Student: The target is an Hpt domain-containing protein from Rhodobacterales. Its mostly helical site mixes exposed nonpolar groups with charged and polar ones, so how does a minibinder cover the first kind without leaving the second short of partners?

The target sequence is MAPTETYEQRVAATRKRFIEGMPERLQAVADALRETDGADPRETKARKVHRMLHDLAGNAAMLEYAEIEDRLRKGLRVAEDADESSAPLSTDDIRIIETALADARSVTEEI

The starting binder is GIESFSKEELKFAMKNVALVLQELFNEGKADKESVKESLDEIYPEESAKKFKEVLDVFYKKNGGDLKKVYQDLIDQIKKL

Folding the sequences together gives this model.
């Protein structure tokens, strides 16, 4: 068996799937930002956005898409701070996250 | 145990476990047994055994939370 060939083939397929799915996943975060605070009693908007961004940034990191990861982490930091403080996302928080999503989308399109 | 792995062996094992986790999360199927089954299906027996040892260590460390395992693996890979 050629272990390096197997890993590299699988990572290449996962990279392609990740890039192709990025527009939809970024839109899902944008949609979550527009949800009414308190619409879901199980999870605050800040926590939902934090979880979604953390998953995306982790995926980008694992696949070695450093520029995508870097853009996402700018929004992730803001969402994480709000979530850990049990605070709602402020207007400035939302603007920062929206900018991070737009930047991540732009970087993804260059791939 | 995994304490005897070289740095390169440990990093490779962590990368492979993280990749399988990402694939299973994308399919909505991630649990400990599904990860182990995937490792057995994809890799030769010797490699699968080592990767499962790494999974077990991180699973215990993170209280059985596979999302935390995934993020912990990524963090450790970056340090190595």

Tutor: Comparing replacements one by one, each against the current lead, lets us examine that. All structures and outcomes here are computed predictions rather than measurements.

Student: Then explain what the binder replacement Y43->Q does to binding.

Tutor: It is predicted to impair binding severely. Binder Y43 sits in a loop and only grazes target R10, yet with glutamine there the binder has no reliable placement. So slight a contact doesn't explain the loss. The starting design remains the current lead.

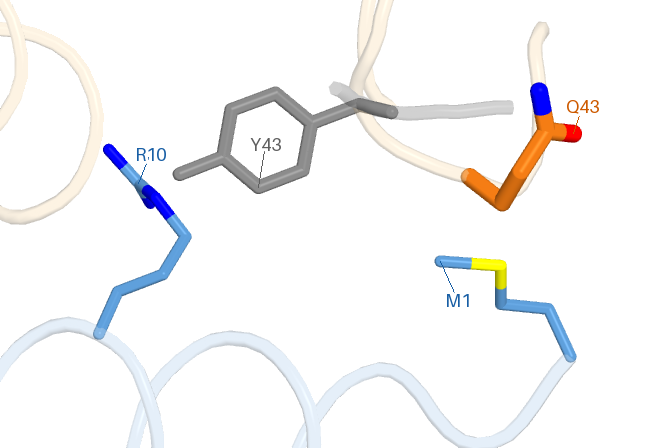
Y43->Q laid onto the earlier design's pose, with the old side chain gray, the new one orange and target M1 and R10 blue. These views use one predicted model apiece and draw its polar contacts as dashes; the text follows the consensus of the predictions, so the two can differ.

Student: Can Q71->H be regarded as beneficial for engaging the target?

Tutor: Yes, the predicted benefit is large. In binder helix 4, Q71 lies against target H54 and hydrogen bonds to its side chain and backbone. Histidine keeps the packing without those bonds, which suggests that a flat ring suits H54. Elsewhere, binder A18 meets target M62 and binder E23 hydrogen bonds to target T14, while binder K15 and Q22 lose touch with target E64 and M62, respectively. H71 is carried forward.

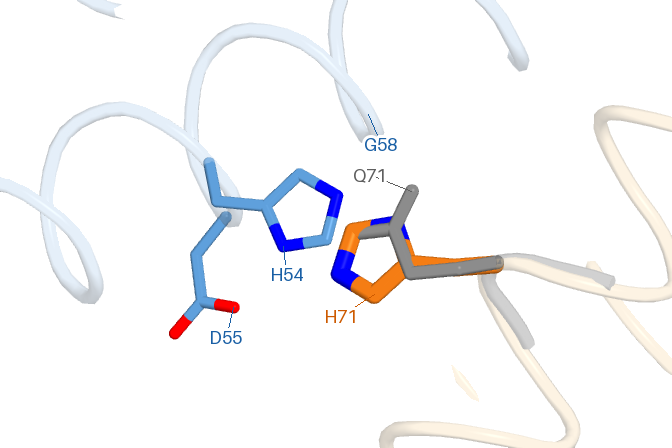
Q71->H beside target H54, D55 and G58.

Student: I'm tempted to drop K78->R from the panel. Would that mean missing a better binder?

Tutor: No, it is expected to bind about the same. At this helix 4 position, either side chain forms a salt bridge with target E69 while sitting near the positive charge of target R73. Both the attraction and the likely repulsion persist, and K78 stays.

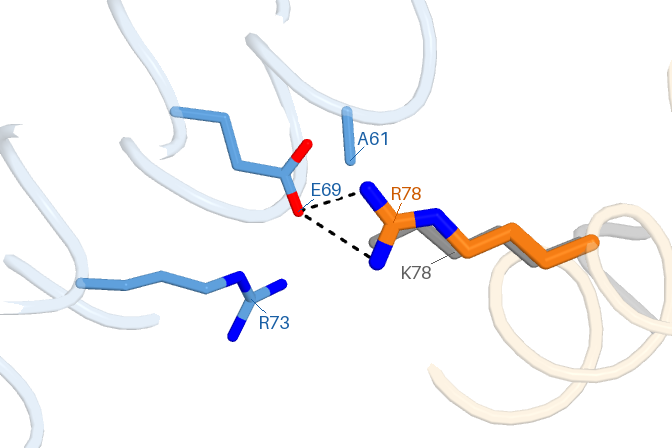
K78->R with target A61, E69 and R73.

Student: Does I74->A strengthen or weaken the complex?

Tutor: It greatly weakens the modelled complex. From helix 4, isoleucine covers target G58 and M62, whereas alanine makes no lasting contact. Binder Y70 picks up M62, but binder I42 loses target R10. Glycine has no side chain, so the surface at G58 probably needs bulk from the binder to fill it. I74 is retained.

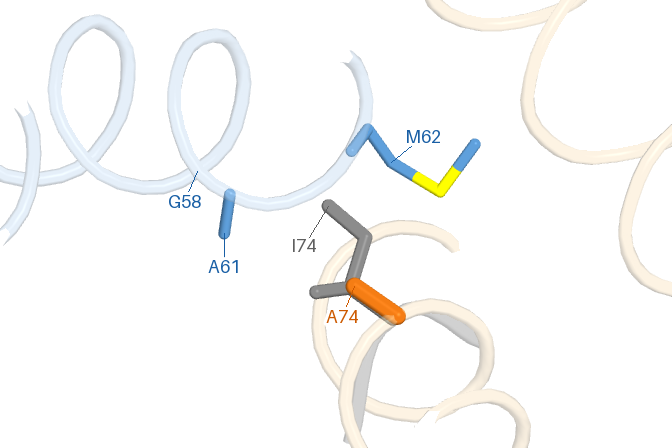
I74->A opposite target G58, A61 and M62.

Student: Gain, loss or no change from H71->I?

Tutor: A large predicted loss. Histidine rests against target H54, while the isoleucine variant gives no trustworthy arrangement to inspect. A branched aliphatic group may be a poor substitute for a ring here, however hydrophobic it is. The current lead keeps H71.

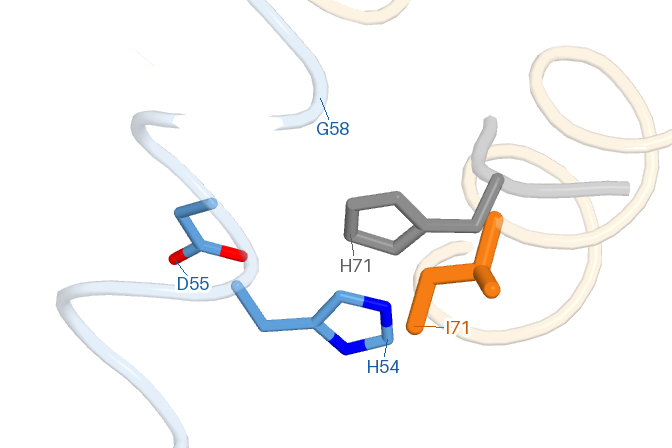
H71->I near target H54, D55 and G58.

Student: What does A18->G do to binding?

Tutor: It enhances predicted binding. Alanine in binder helix 1 presses against target M62, and glycine hardly reaches it. Meanwhile binder K15 regains its salt bridge with target E64, and binder Y70 hydrogen bonds to the backbone of target G58 and N59. Glycine usually costs helix stability, but removing the methyl may let the surfaces settle together better. G18 joins the current lead.

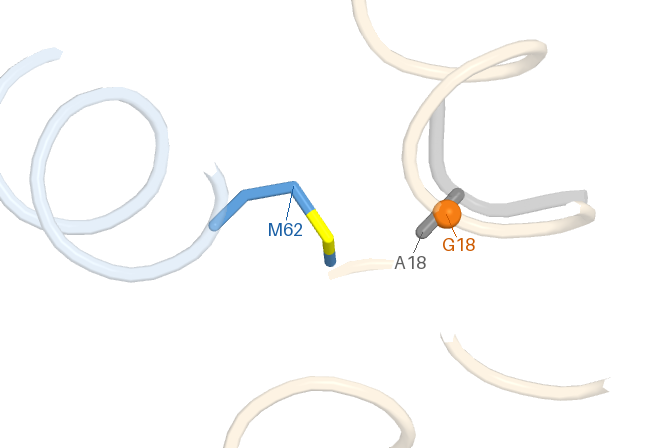
A18->G next to target M62.

Student: Can F12->W be counted as beneficial?

Tutor: No, it is computed to be inconsequential. Either ring at this helix 1 position lies against target Y7. The larger indole seems to add nothing useful, so F12 stays.

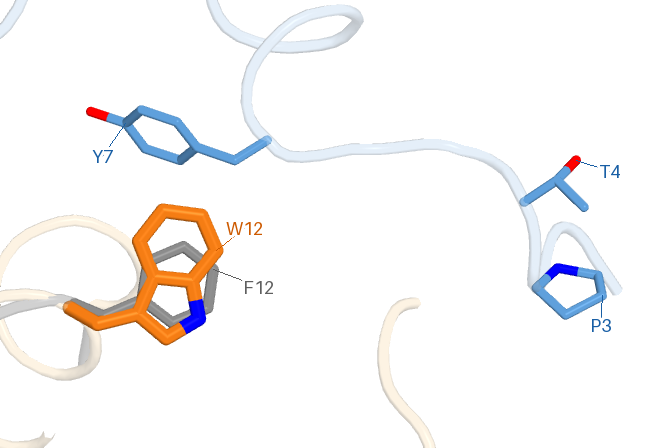
F12->W with target P3, T4 and Y7.

Student: If I leave out K15->H, do I miss a better binder?

Tutor: No, predicted binding declines. Lysine in helix 1 runs along target Y7 and pairs with target E64. Histidine gives up both, instead touching target M62 and hydrogen bonding to its backbone. Binder L19 also trades target R10, V11 and T14 for M62. A shorter, mostly neutral side chain probably cannot replace lysine's reach and charge, and K15 is kept.

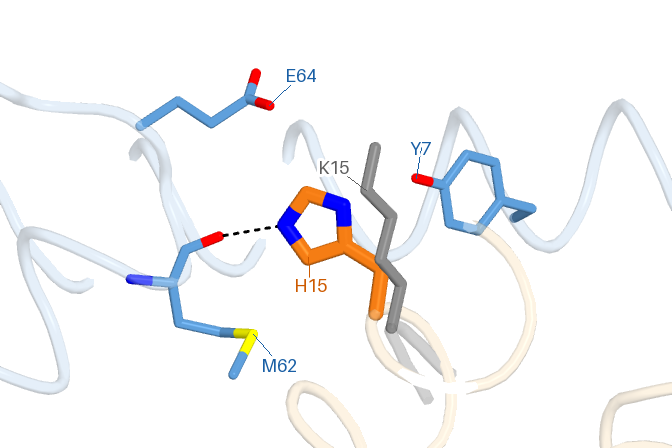
K15->H among target Y7, M62 and E64.

Student: Is the complex stronger or weaker with V20->T?

Tutor: Stronger, in the prediction. Valine in helix 1 only brushes target R10, while threonine, similar in shape, offers it a hydroxyl for a hydrogen bond. Binder K15 also gains contact with target M62, and binder Y43 with target P3 and T6. The benefit could come from a more polar neighbor for the arginine, the added packing, or both. T20 is carried forward with G18 and H71.

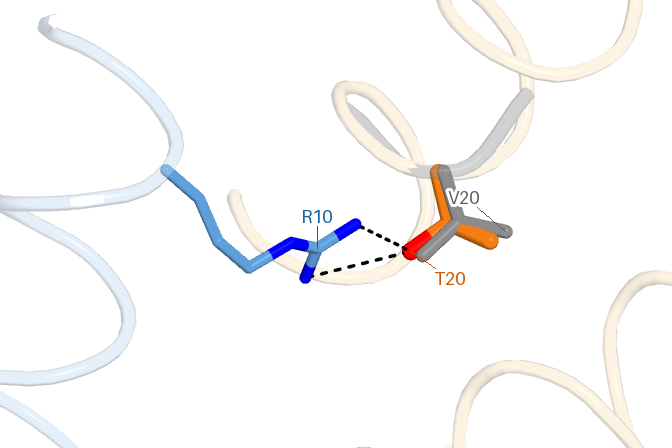
V20->T beside target R10.

Student: Does the round with I42->N bring a gain, a loss or no change?

Tutor: Essentially no change in predicted binding. Isoleucine and asparagine both lean on target R10 from helix 2, so this contact apparently doesn't require a hydrophobic side chain. Binder K15 slips off target M62 at no evident cost. I42 remains.

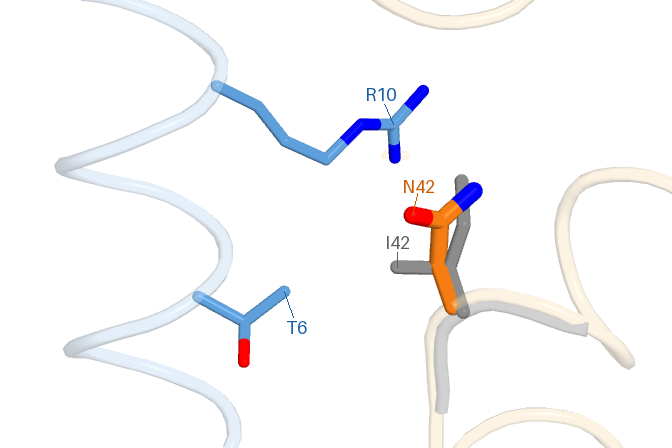
I42->N with target T6 and R10.

Student: Explain how K15->R affects binding.

Tutor: It leaves computed binding about where it is. Arginine keeps the packing on target Y7 and the salt bridge with target E64, losing the contact with M62. Set beside the histidine result, that suggests a long, positive side chain is what counts. The current lead still has lysine.

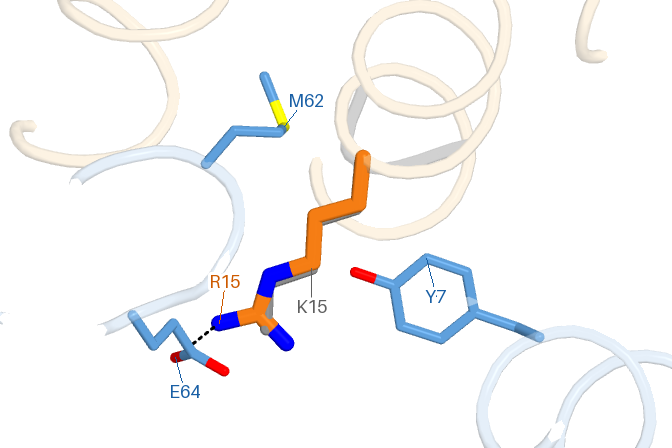
K15->R among target Y7, M62 and E64.

Student: Can Q22->L be regarded as a help in engaging the target?

Tutor: No, it makes little predicted difference. Glutamine in helix 1 sits against target N59 and M62, and leucine adds target L63. However, binder K15 loses M62, and binder Y70 loses its hydrogen bonds to the backbone of target G58 and N59. These changes may offset one another, or each may matter little. Q22 stays.

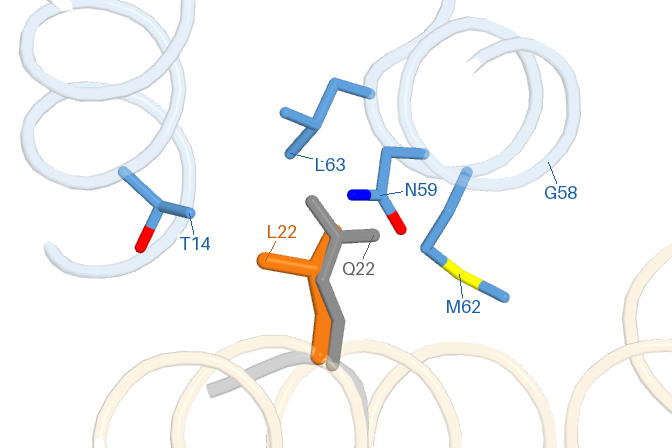
Q22->L with target T14, G58, N59, M62 and L63.

Student: Suppose I drop I74->L. Am I passing over a better binder?

Tutor: No, its expected affinity is about the same. Leucine still covers target G58 and M62 and also reaches target A61, while binder K15 and I77 lose contact with M62. Unlike alanine, it seems large enough to fill the space. I74 is kept.

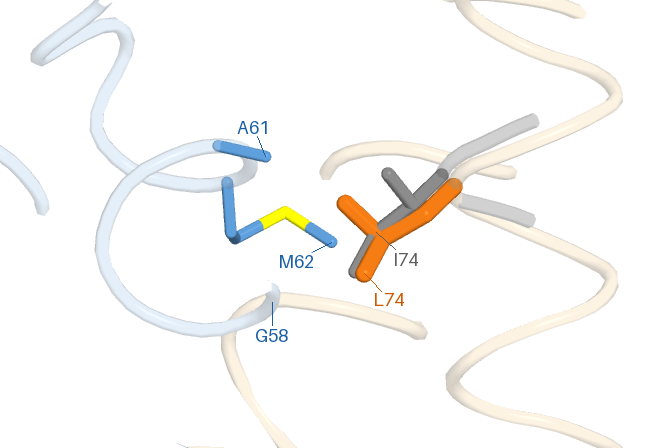
I74->L opposite target G58, A61 and M62.

Student: Does H71->F strengthen or weaken the complex?

Tutor: Neither, as modelled. In the current lead, H71 both lies against target H54 and hydrogen bonds to it. Phenylalanine retains just the packing, and binder K15 loses target M62. Since the two rings do similarly well, while glutamine and isoleucine fare far worse than histidine, I infer that aromatic shape matters more than the hydrogen bond. H71 stays.

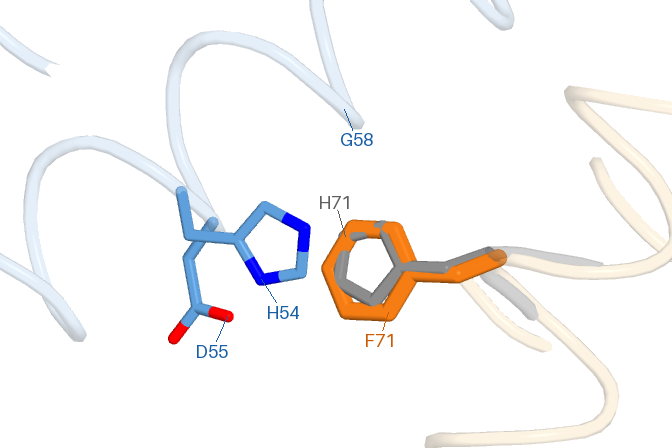
H71->F beside target H54, D55 and G58.

Student: Gain, loss or no change from E23->A?

Tutor: A large loss in predicted binding. From helix 1, glutamate forms a salt bridge with target R10 and a hydrogen bond with target T14. Alanine can make neither and merely skims target R17. Binder F12 also loses target P3 and T4, and binder K15 loses target M62, so the carboxylate probably helps hold the whole helix in position. E23 is retained.

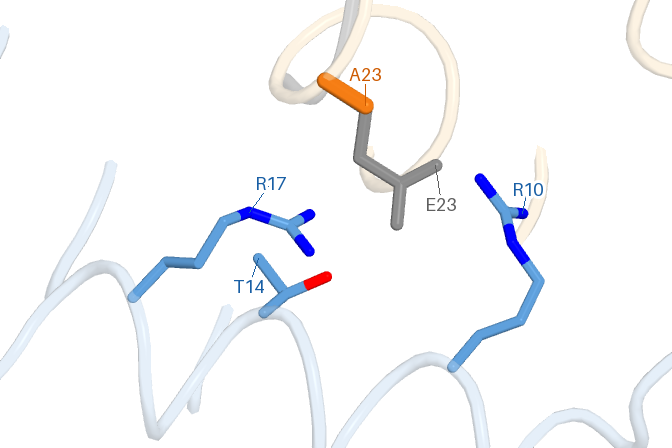
E23->A facing target R10, T14 and R17.

Student: Tell me what S47->T does to binding.

Tutor: Predicted binding is practically unchanged. Serine in helix 3 scarcely reaches target P3. Threonine's extra methyl comes with a fuller contact there, while binder K15 loses target M62. A little more packing at this spot seems to count for little, and S47 remains.

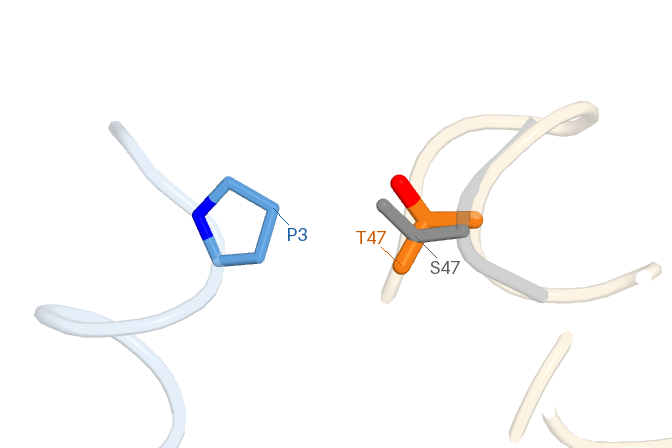
S47->T near target P3.

Student: Can N16->A be considered beneficial?

Tutor: No, the predicted effect is negligible. Asparagine in helix 1 rests on target Y7, which alanine only grazes. Binder Y43 gains contact with Y7, and binder P44 and S47 with target P3. Against that, binder T20 and Y43 lose their hydrogen bonds to target R10, as does binder Y70 to the backbone of target G58. New packing may compensate, though this also cautions against crediting the benefit of T20 to its hydrogen bond alone. N16 stays.

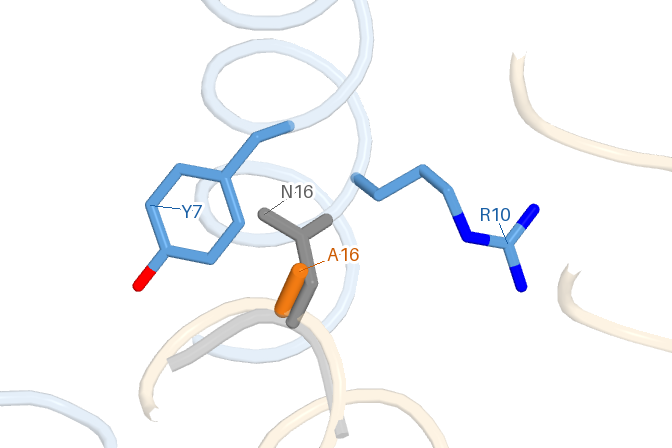
N16->A with target Y7 and R10.

Student: Which design ranks highest overall?

Tutor: The one carrying A18->G + V20->T + Q71->H. It is predicted to bind far better than the start, and its interface is modelled with confidence.

Its sequence is GIESFSKEELKFAMKNVGLTLQELFNEGKADKESVKESLDEIYPEESAKKFKEVLDVFYKKNGGDLKKVYHDLIDQIKKL

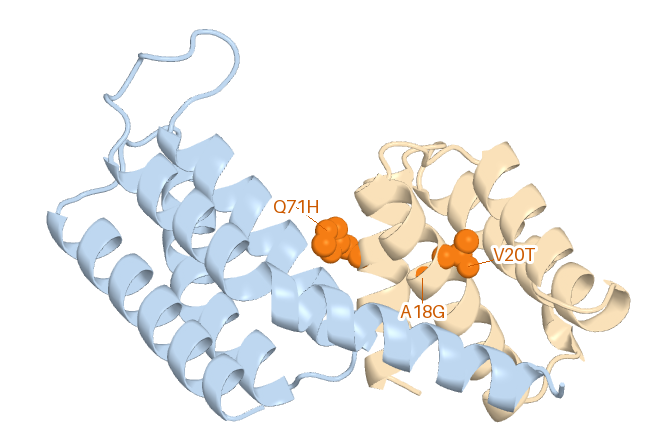
The whole final complex, with the target pale blue, the binder pale orange and the side chains that differ from the start as orange spheres.

Student: So what does this target want from a binder?

Tutor: The predictions favor an interface carried mainly by binder helices 1 and 4. On helix 1, they favor glutamate at 23 for target R10 and T14, threonine over valine at 20 beside that same arginine, and lysine or arginine at 15 to span target Y7 and E64. Glycine is preferred to alanine at 18, perhaps to leave room for target M62.

On helix 4, they favor an aromatic ring at 71 against target H54, and isoleucine or leucine at 74 over target G58 and M62. Binder L19, Y70 and I77 add packing, and binder K67 pairs with target D55, though no round tests those positions. The particular alternatives at binder 12, 16, 22, 42, 47 and 78 are tolerated without clear gain.

They disfavor cutting binder 23 or 74 back to alanine, histidine at 15, and glutamine or isoleucine at 71. They also favor keeping tyrosine rather than glutamine at binder 43, however marginal its contact looks in the starting design.